Scientist: The starting design is a nanobody against a bacterial type II toxin-antitoxin system toxin of the RelE/ParE family.

The target sequence is: MKYQVILSKAIRRHLNRLPGNVRNIARQQIISLSEQPRPGNAKELEGHPEHYRMWIMGKFRLVWYISEDEQSVDILYVGPKSPELYAYLGLSRTESDSR

The starting binder is: DVQLQESGGGSVQAGGSLTLSCTASGLNIRIHPLGWYRQAPGKERELIATITSRGTANYKDSVQGRFIITRDNTGDNTKSTVTLQMNRLKPEDTAVYYCNTLLLALLGGTWGQGTRVTVSS

In silico complex, binder last:
Amino acid sequence: MKYQVILSKAIRRHLNRLPGNVRNIARQQIISLSEQPRPGNAKELEGHPEHYRMWIMGKFRLVWYISEDEQSVDILYVGPKSPELYAYLGLSRTESDSR
Amino acid sequence: DVQLQESGGGSVQAGGSLTLSCTASGLNIRIHPLGWYRQAPGKERELIATITSRGTANYKDSVQGRFIITRDNTGDNTKSTVTLQMNRLKPEDTAVYYCNTLLLALLGGTWGQGTRVTVSS
Repeated sequence: MKYQVILSKAIRRHLNRLPGNVRNIARQQIISLSEQPRPGNAKELEGHPEHYRMWIMGKFRLVWYISEDEQSVDILYVGPKSPELYAYLGLSRTESDSR
Repeated sequence: DVQLQESGGGSVQAGGSLTLSCTASGLNIRIHPLGWYRQAPGKERELIATITSRGTANYKDSVQGRFIITRDNTGDNTKSTVTLQMNRLKPEDTAVYYCNTLLLALLGGTWGQGTRVTVSS
């Protein structure tokens, strides 16, 4: 089963500005989401059904949304973690790793 | 390809009310957590209200109890709106007001023109 990955121009621009090793890993993970939108290292965000995140090299986060009706994966964020990001996603004070 | 459009600003006397509206194109606004920001003259843009995709609101202390953020996700995503009801306005609320998705705002770069609110004493 294959999902259409949706990257807005804004997200593509920020992806391209990431440090090279982070950017390469993020691109590989995004491509893989078309085949497996819920990989084992992904976590669904509390309070945000069908929203998922993964860690990229500890300090970066990839955030996406899955639509089963449209068979699509929307990339919503690729960038550093921050207190503001966690507040918006309901992860405040839980920045620690969760597998 | 993402464009944000704010409306509803204007001039009111202290104690008055205004309702701001936000629309966006180039993204599915219904799945995005959204926020209202404001920038007063000589100050940096500040986040004052947020609303999750499920409708849970949070506010900066300076507007808590006076401002109400809501979203209407009914209909298709081109008709989805986010509003900011501003009550008991004060002269210090004078600013240009902006909406954005919280995640795009963290990345920087994509902002609308804003809508000006002027509160006279």

How does it sit?

Colleague: Every structure and binding effect here is predicted by computation rather than measured. Numbering runs sequentially along each chain, with no antibody scheme.

In the binder's CDR1, I31 lies against target Y65 and D74 and makes a backbone hydrogen bond to target H51, while binder H32 meets target L76. In CDR2, T52 and R54 touch target H48 and P49. The CDR3 leucines, L102, L103, L106 and L107, cover a largely hydrophobic target surface including H14, L76, Y77, L85, Y88 and L89. Framework L47 also reaches target Y88.

Scientist: In the model, does H32Y tighten or loosen the complex?

Colleague: It tightens the modelled complex. Tyrosine rests on target L76 as histidine does, while binder I31 now reaches L76 too and binder L104 meets target I11. The larger ring may help the loops settle. H32Y enters the parent sequence, the best design so far, on which each trial builds.

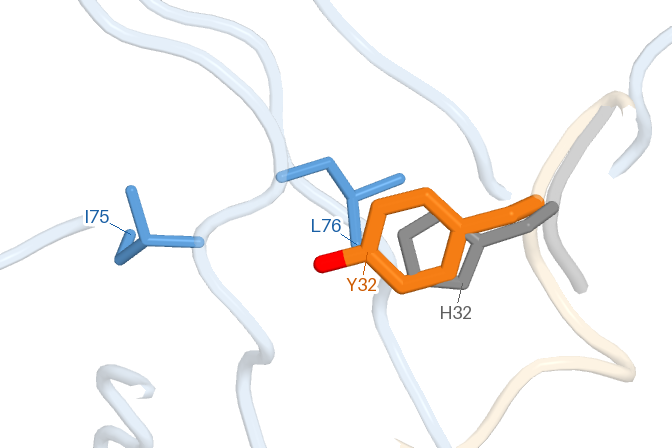
H32Y is shown near target I75 and L76, with the old side chain gray, the new one orange and target residues blue. Here and below, any dashes link polar atoms that lie close in one sampled model; the discussion ignores those that don't recur across predictions.

Scientist: Do G26A, L27F and L107F together leave predicted affinity intact?

Colleague: No, predicted affinity drops sharply, and no reliable pose emerges. In the parent sequence, the two CDR1 residues only graze target S8, whereas binder L107 lies against target H14 and Y77. A rigid ring might crowd that spot, but the substitutions' effects cannot be separated.

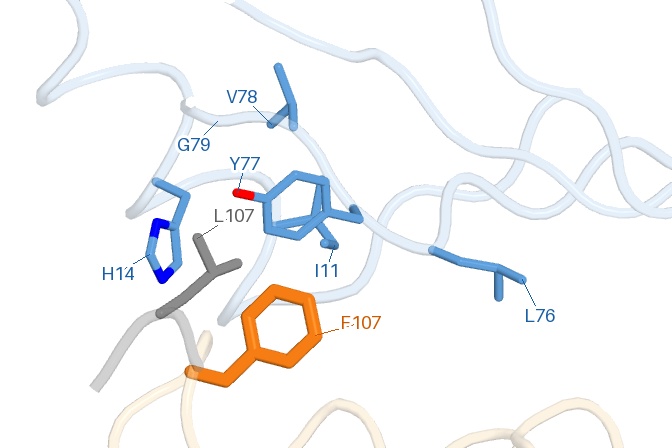
L107F is shown near target I11, H14 and Y77.

Scientist: Could L103D boost predicted binding?

Colleague: No, it is expected to reduce binding greatly. This CDR3 leucine sits against target L76, Y77 and L89, and with aspartate the model cannot place the binder confidently. Burying a charge among those hydrophobic side chains is probably costly.

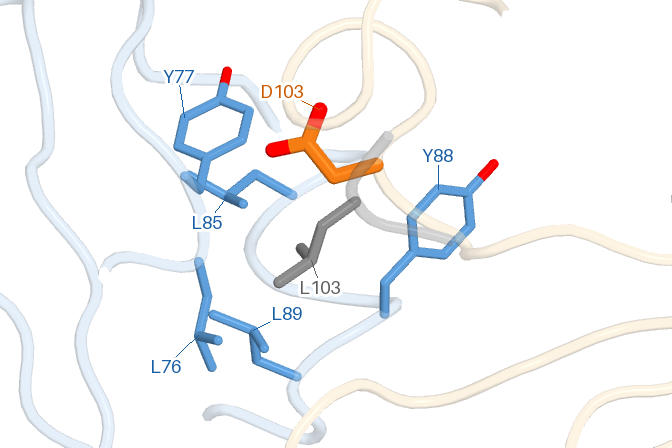
L103D is laid onto the parent pose beside target L76, Y77 and L89.

Scientist: Does L107G raise, lower or preserve computed binding?

Colleague: It lowers computed binding. Glycine keeps the backbone hydrogen bond to target H14 and adds one to target R17, but loses the packing against H14 and Y77. The extra bond apparently cannot replace leucine's nonpolar surface.

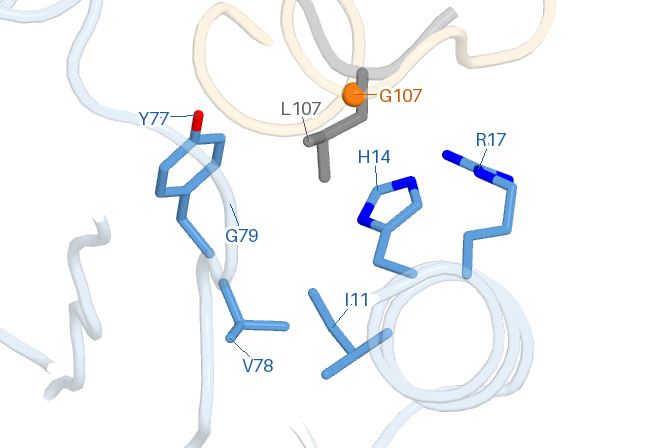
L107G is shown with target H14, R17 and Y77.

Scientist: Do P33G, T52S and L107Q tighten or loosen the modelled complex?

Colleague: They loosen it greatly in the model, leaving its arrangement uncertain. Beforehand, binder P33 skims target Y88 and L89, binder T52 touches target H48, and binder L107 meets target H14 and Y77. Added flexibility, a lost methyl group and a more polar CDR3 could each contribute.

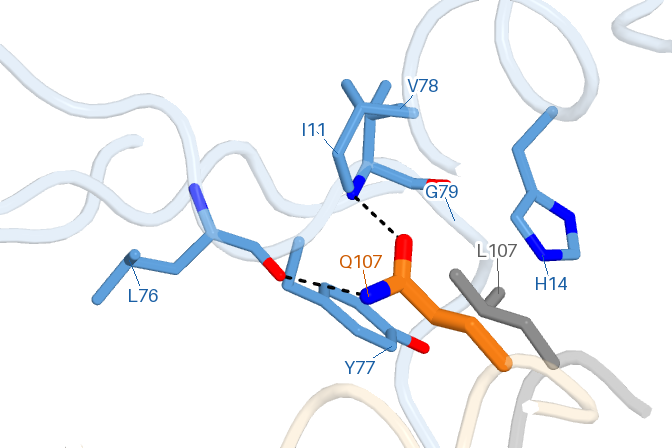
L107Q is shown beside target H14, Y77 and V78.

Scientist: Does predicted affinity survive L102F intact?

Colleague: No, predicted affinity drops. Phenylalanine keeps this CDR3 position's contact with target Y88, adds a backbone hydrogen bond to it and reaches target L85. However, the pose shifts, separating binder L104 from target I11 and binder L106 from target Y88. The local gain seems to come at its neighbours' expense.

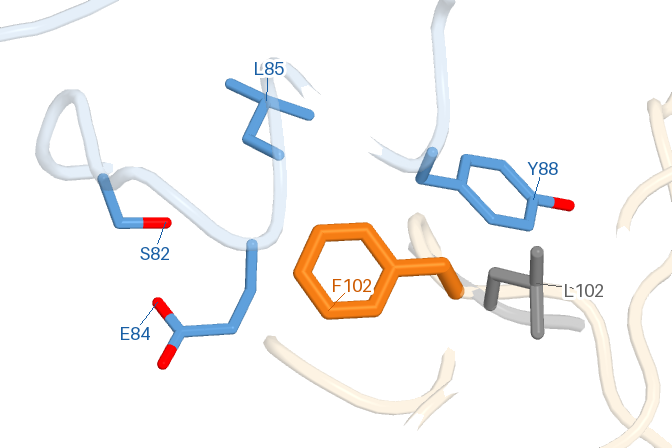
L102F is shown near target L85 and Y88.

Scientist: Could I31K, Y32S and R54K boost modelled binding?

Colleague: No, modelled binding falls steeply, with no dependable pose. In the parent sequence, I31 and Y32 share target L76, and binder R54 touches target G47 and P49. Charging the isoleucine site or removing the ring could disrupt CDR1 packing, though this trial isolates neither.

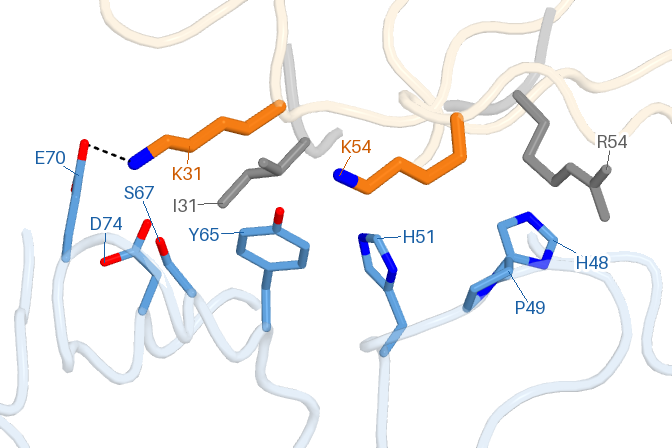
I31K and R54K are shown with target P49, H51, Y65 and D74.

Scientist: Does R54K alone raise, lower or preserve predicted binding?

Colleague: It roughly preserves predicted binding. Lysine keeps the positive charge and the contact with target P49, losing only target G47. That points toward the CDR1 substitutions as the trouble in the previous trial. The parent sequence retains R54.

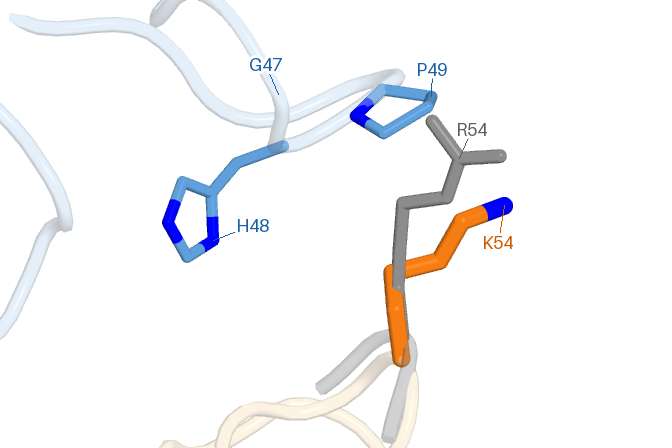
R54K is shown beside target G47, H48 and P49.

Scientist: Is the modelled complex tighter or looser with Y32G, P33L and L102V?

Colleague: Much looser, according to the model, which finds no convincing placement. The set removes the ring against target L76, replaces a loop-stiffening proline near target Y88 and L89, and shortens a side chain against Y88. Any of these might be responsible.

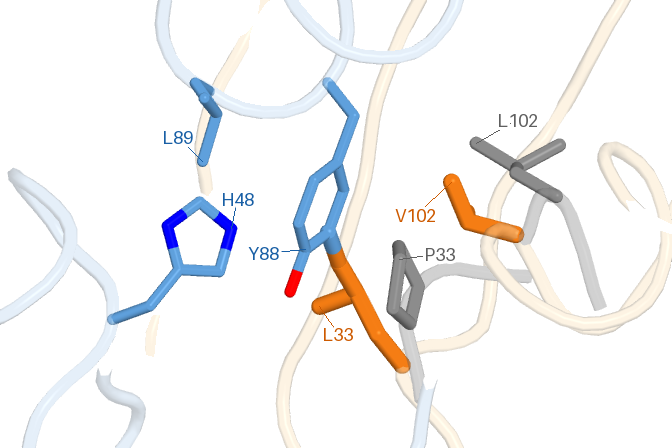
P33L and L102V are shown with target H48, Y88 and L89.

Scientist: Does P33D leave computed affinity intact?

Colleague: Computed affinity actually increases. Where proline only brushes target Y88 and L89, aspartate hydrogen-bonds to target H48 and rests against H48 and Y88. A short carboxylate plausibly suits the histidine's hydrogen-bond donor.

Elsewhere, binder G108 gains a backbone hydrogen bond to target H14, and binder L103 trades target L89 for Y88. Binder L47 and L104 lose target Y88 and I11, respectively. P33D joins H32Y in the parent sequence.

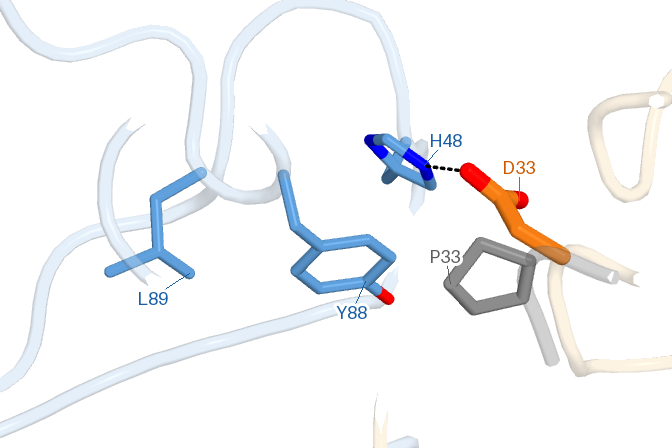
P33D is shown beside target H48, Y88 and L89.

Scientist: Could L103Y, L106F and G109F boost predicted affinity?

Colleague: No, they are predicted to reduce it greatly. Binder Y103 exchanges target Y88 for V63, binder F106 spreads beyond target E84 and L85 to Y77, S82 and Y88, and binder F109 meets target H14. Yet the pose shifts and binder G108 loses its hydrogen bond. Three new rings may be more than CDR3 can comfortably seat.

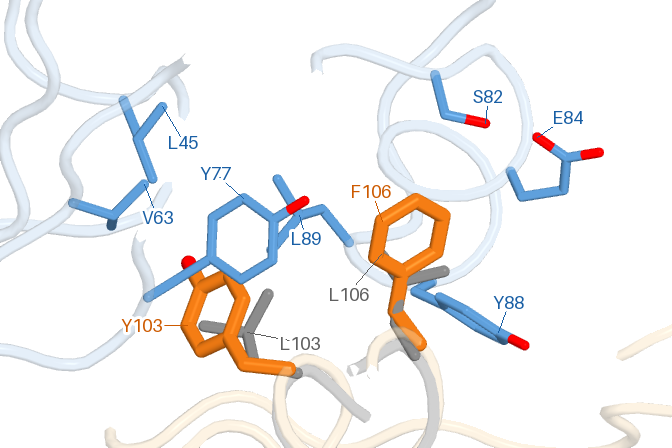
L103Y and L106F are shown with target V63, Y77, E84 and Y88.

Scientist: Does L103Y by itself raise, lower or preserve modelled binding?

Colleague: It lowers modelled binding. Tyrosine keeps target L76 and Y77 and adds V63 and L85, but both it and binder D33 lose target Y88. In this background, that exchange appears unfavourable.

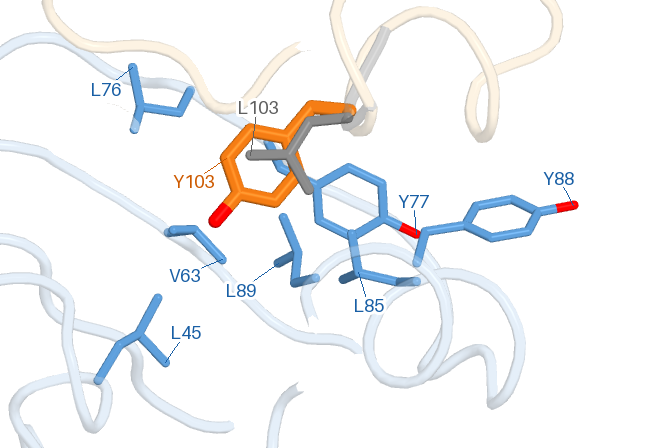
L103Y is shown among target V63, L76, Y77, L85 and Y88.

Scientist: In the model, does D33Y tighten or loosen the complex?

Colleague: It loosens the modelled complex severely, and no trustworthy pose remains. The substitution removes the carboxylate at target H48, and the bulky ring may not fit beside target H48 and Y88.

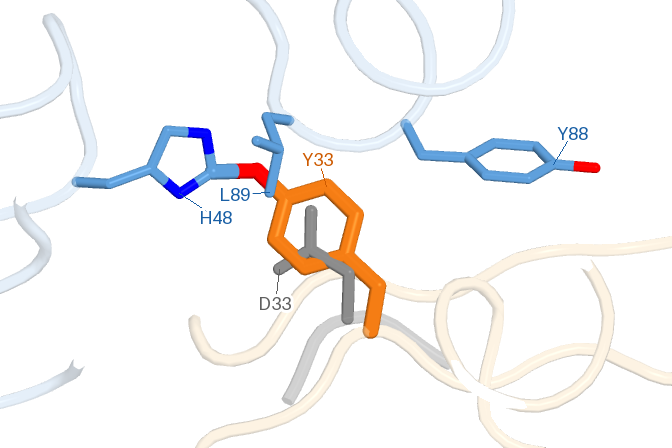
D33Y is shown near target H48, Y88 and L89.

Scientist: Does D33N leave predicted affinity intact?

Colleague: No, predicted affinity drops a long way. Asparagine still touches target Y88 but loses both the hydrogen bond and the packing with target H48, and binder I31 slips off target L76. Since the amide is nearly aspartate's size, the negative charge probably matters.

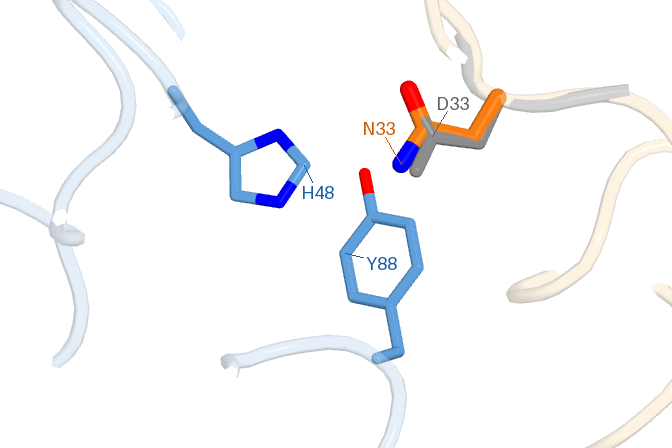
D33N is shown with target H48 and Y88.

Scientist: Could Y32H, S53V and L103Y boost computed binding?

Colleague: Yes, they are expected to boost it. In CDR2, valine meets target H48, where serine has no lasting contact. Binder H32 stays against target L76, binder Y103 swaps target Y88 for V63 while keeping L76 and Y77, and binder D33 also loses Y88.

Because L103Y alone is unfavourable and Y32H reverses an earlier gain, valine's nonpolar contact is a tempting explanation, but no trial isolates it. All three substitutions enter the parent sequence.

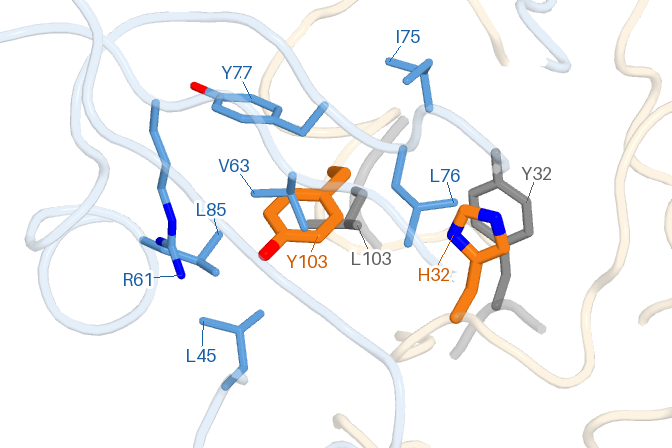
L103Y and Y32H are shown with target V63, L76 and Y77.

Scientist: Do I31W, L106N and L107S raise, lower or preserve predicted binding?

Colleague: They lower predicted binding drastically, and the binder's position becomes uncertain. Tryptophan may crowd isoleucine's site against target Y65, D74 and L76, while polar side chains replace the leucines on target L85, H14 and Y77. Their individual shares are unknown.

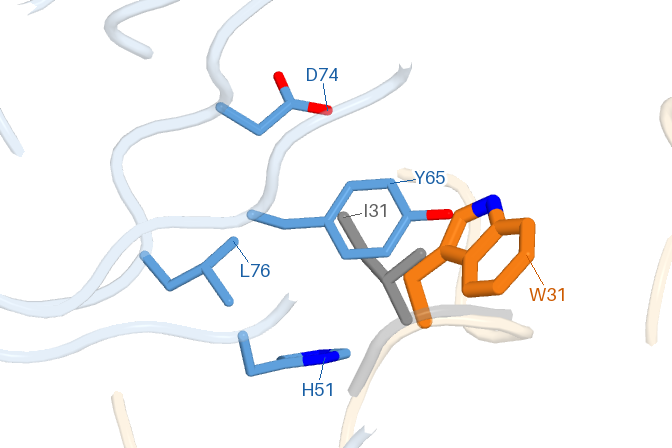
I31W is laid onto the parent pose near target H51, Y65, D74 and L76.

Scientist: Does I31S tighten or loosen the modelled complex?

Colleague: It loosens the modelled complex greatly. Serine still touches target Y65 and D74 and hydrogen-bonds to D74, while binder N28 and R30 gain a hydrogen bond and a salt bridge, respectively, with target E70. But the backbone bond to target H51 and the contact with target L76 disappear, and binder D33 and V53 stop packing against target H48. The new polar contacts seem a poor substitute for a hydrophobic anchor.

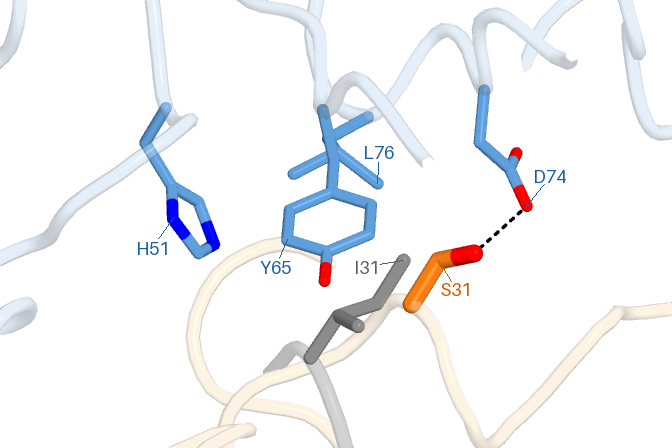
I31S is shown beside target H51, Y65, D74 and L76.

Scientist: Do D33E, Y59R and L106H leave computed affinity intact?

Colleague: No, computed affinity falls sharply. Glutamate loses target H48 and touches target L89 instead, and histidine trades target L85 for Y77. Binder position 59, previously just grazing target L91, has no stable partner. Glutamate may be too long for the histidine bond, though the other substitutions could also matter.

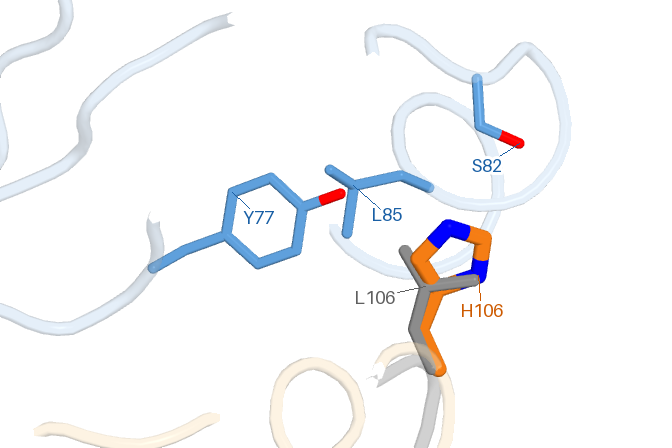
L106H is shown near target Y77, S82 and L85.

Scientist: Which design comes out best overall?

Colleague: The one carrying P33D, S53V and L103Y, with position 32 back to histidine. Its predicted binding is far better than the starting design's, with moderate confidence in the interface. Its framework contributes too: binder D1 forms a salt bridge with target R13, and binder L47 and T50 lie against target L91.

Its sequence is: DVQLQESGGGSVQAGGSLTLSCTASGLNIRIHDLGWYRQAPGKERELIATITVRGTANYKDSVQGRFIITRDNTGDNTKSTVTLQMNRLKPEDTAVYYCNTLYLALLGGTWGQGTRVTVSS

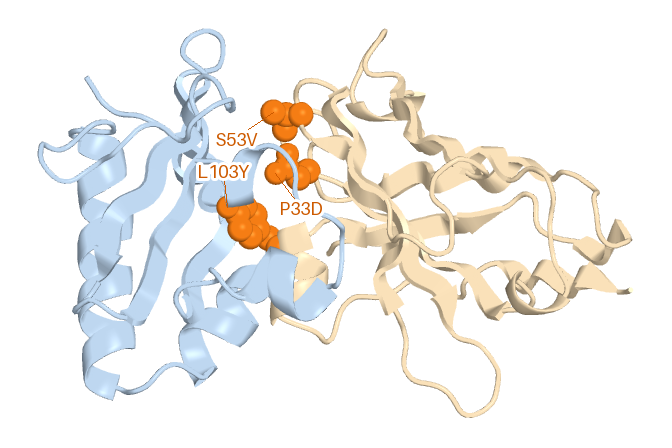
The whole final complex is shown with the target pale blue, the binder pale orange and the side chains changed by P33D, S53V and L103Y as orange spheres.

Scientist: What does this target want from a binder?

Colleague: The predictions favour a medium-sized hydrophobic side chain at binder position 31, with isoleucine against target Y65, D74 and L76, and a ring at binder position 32 on that same leucine. At binder position 33 they favour aspartate, apparently for both its charge and its reach to target H48, with binder V53 alongside. Binder position 54 accepts arginine or lysine.

In CDR3, they favour leucine at 102, 106 and 107, the last two covering target L85, H14 and Y77. Binder position 103 needs nonpolar surface against target L76 and Y77, with tyrosine favoured only in the company of binder H32 and V53.

They argue against aspartate at binder position 103, shrinking 31 or 107, replacing D33 even with a close relative, and loading CDR3 with aromatic rings, whose extra contacts can come with a shifted, less favourable pose.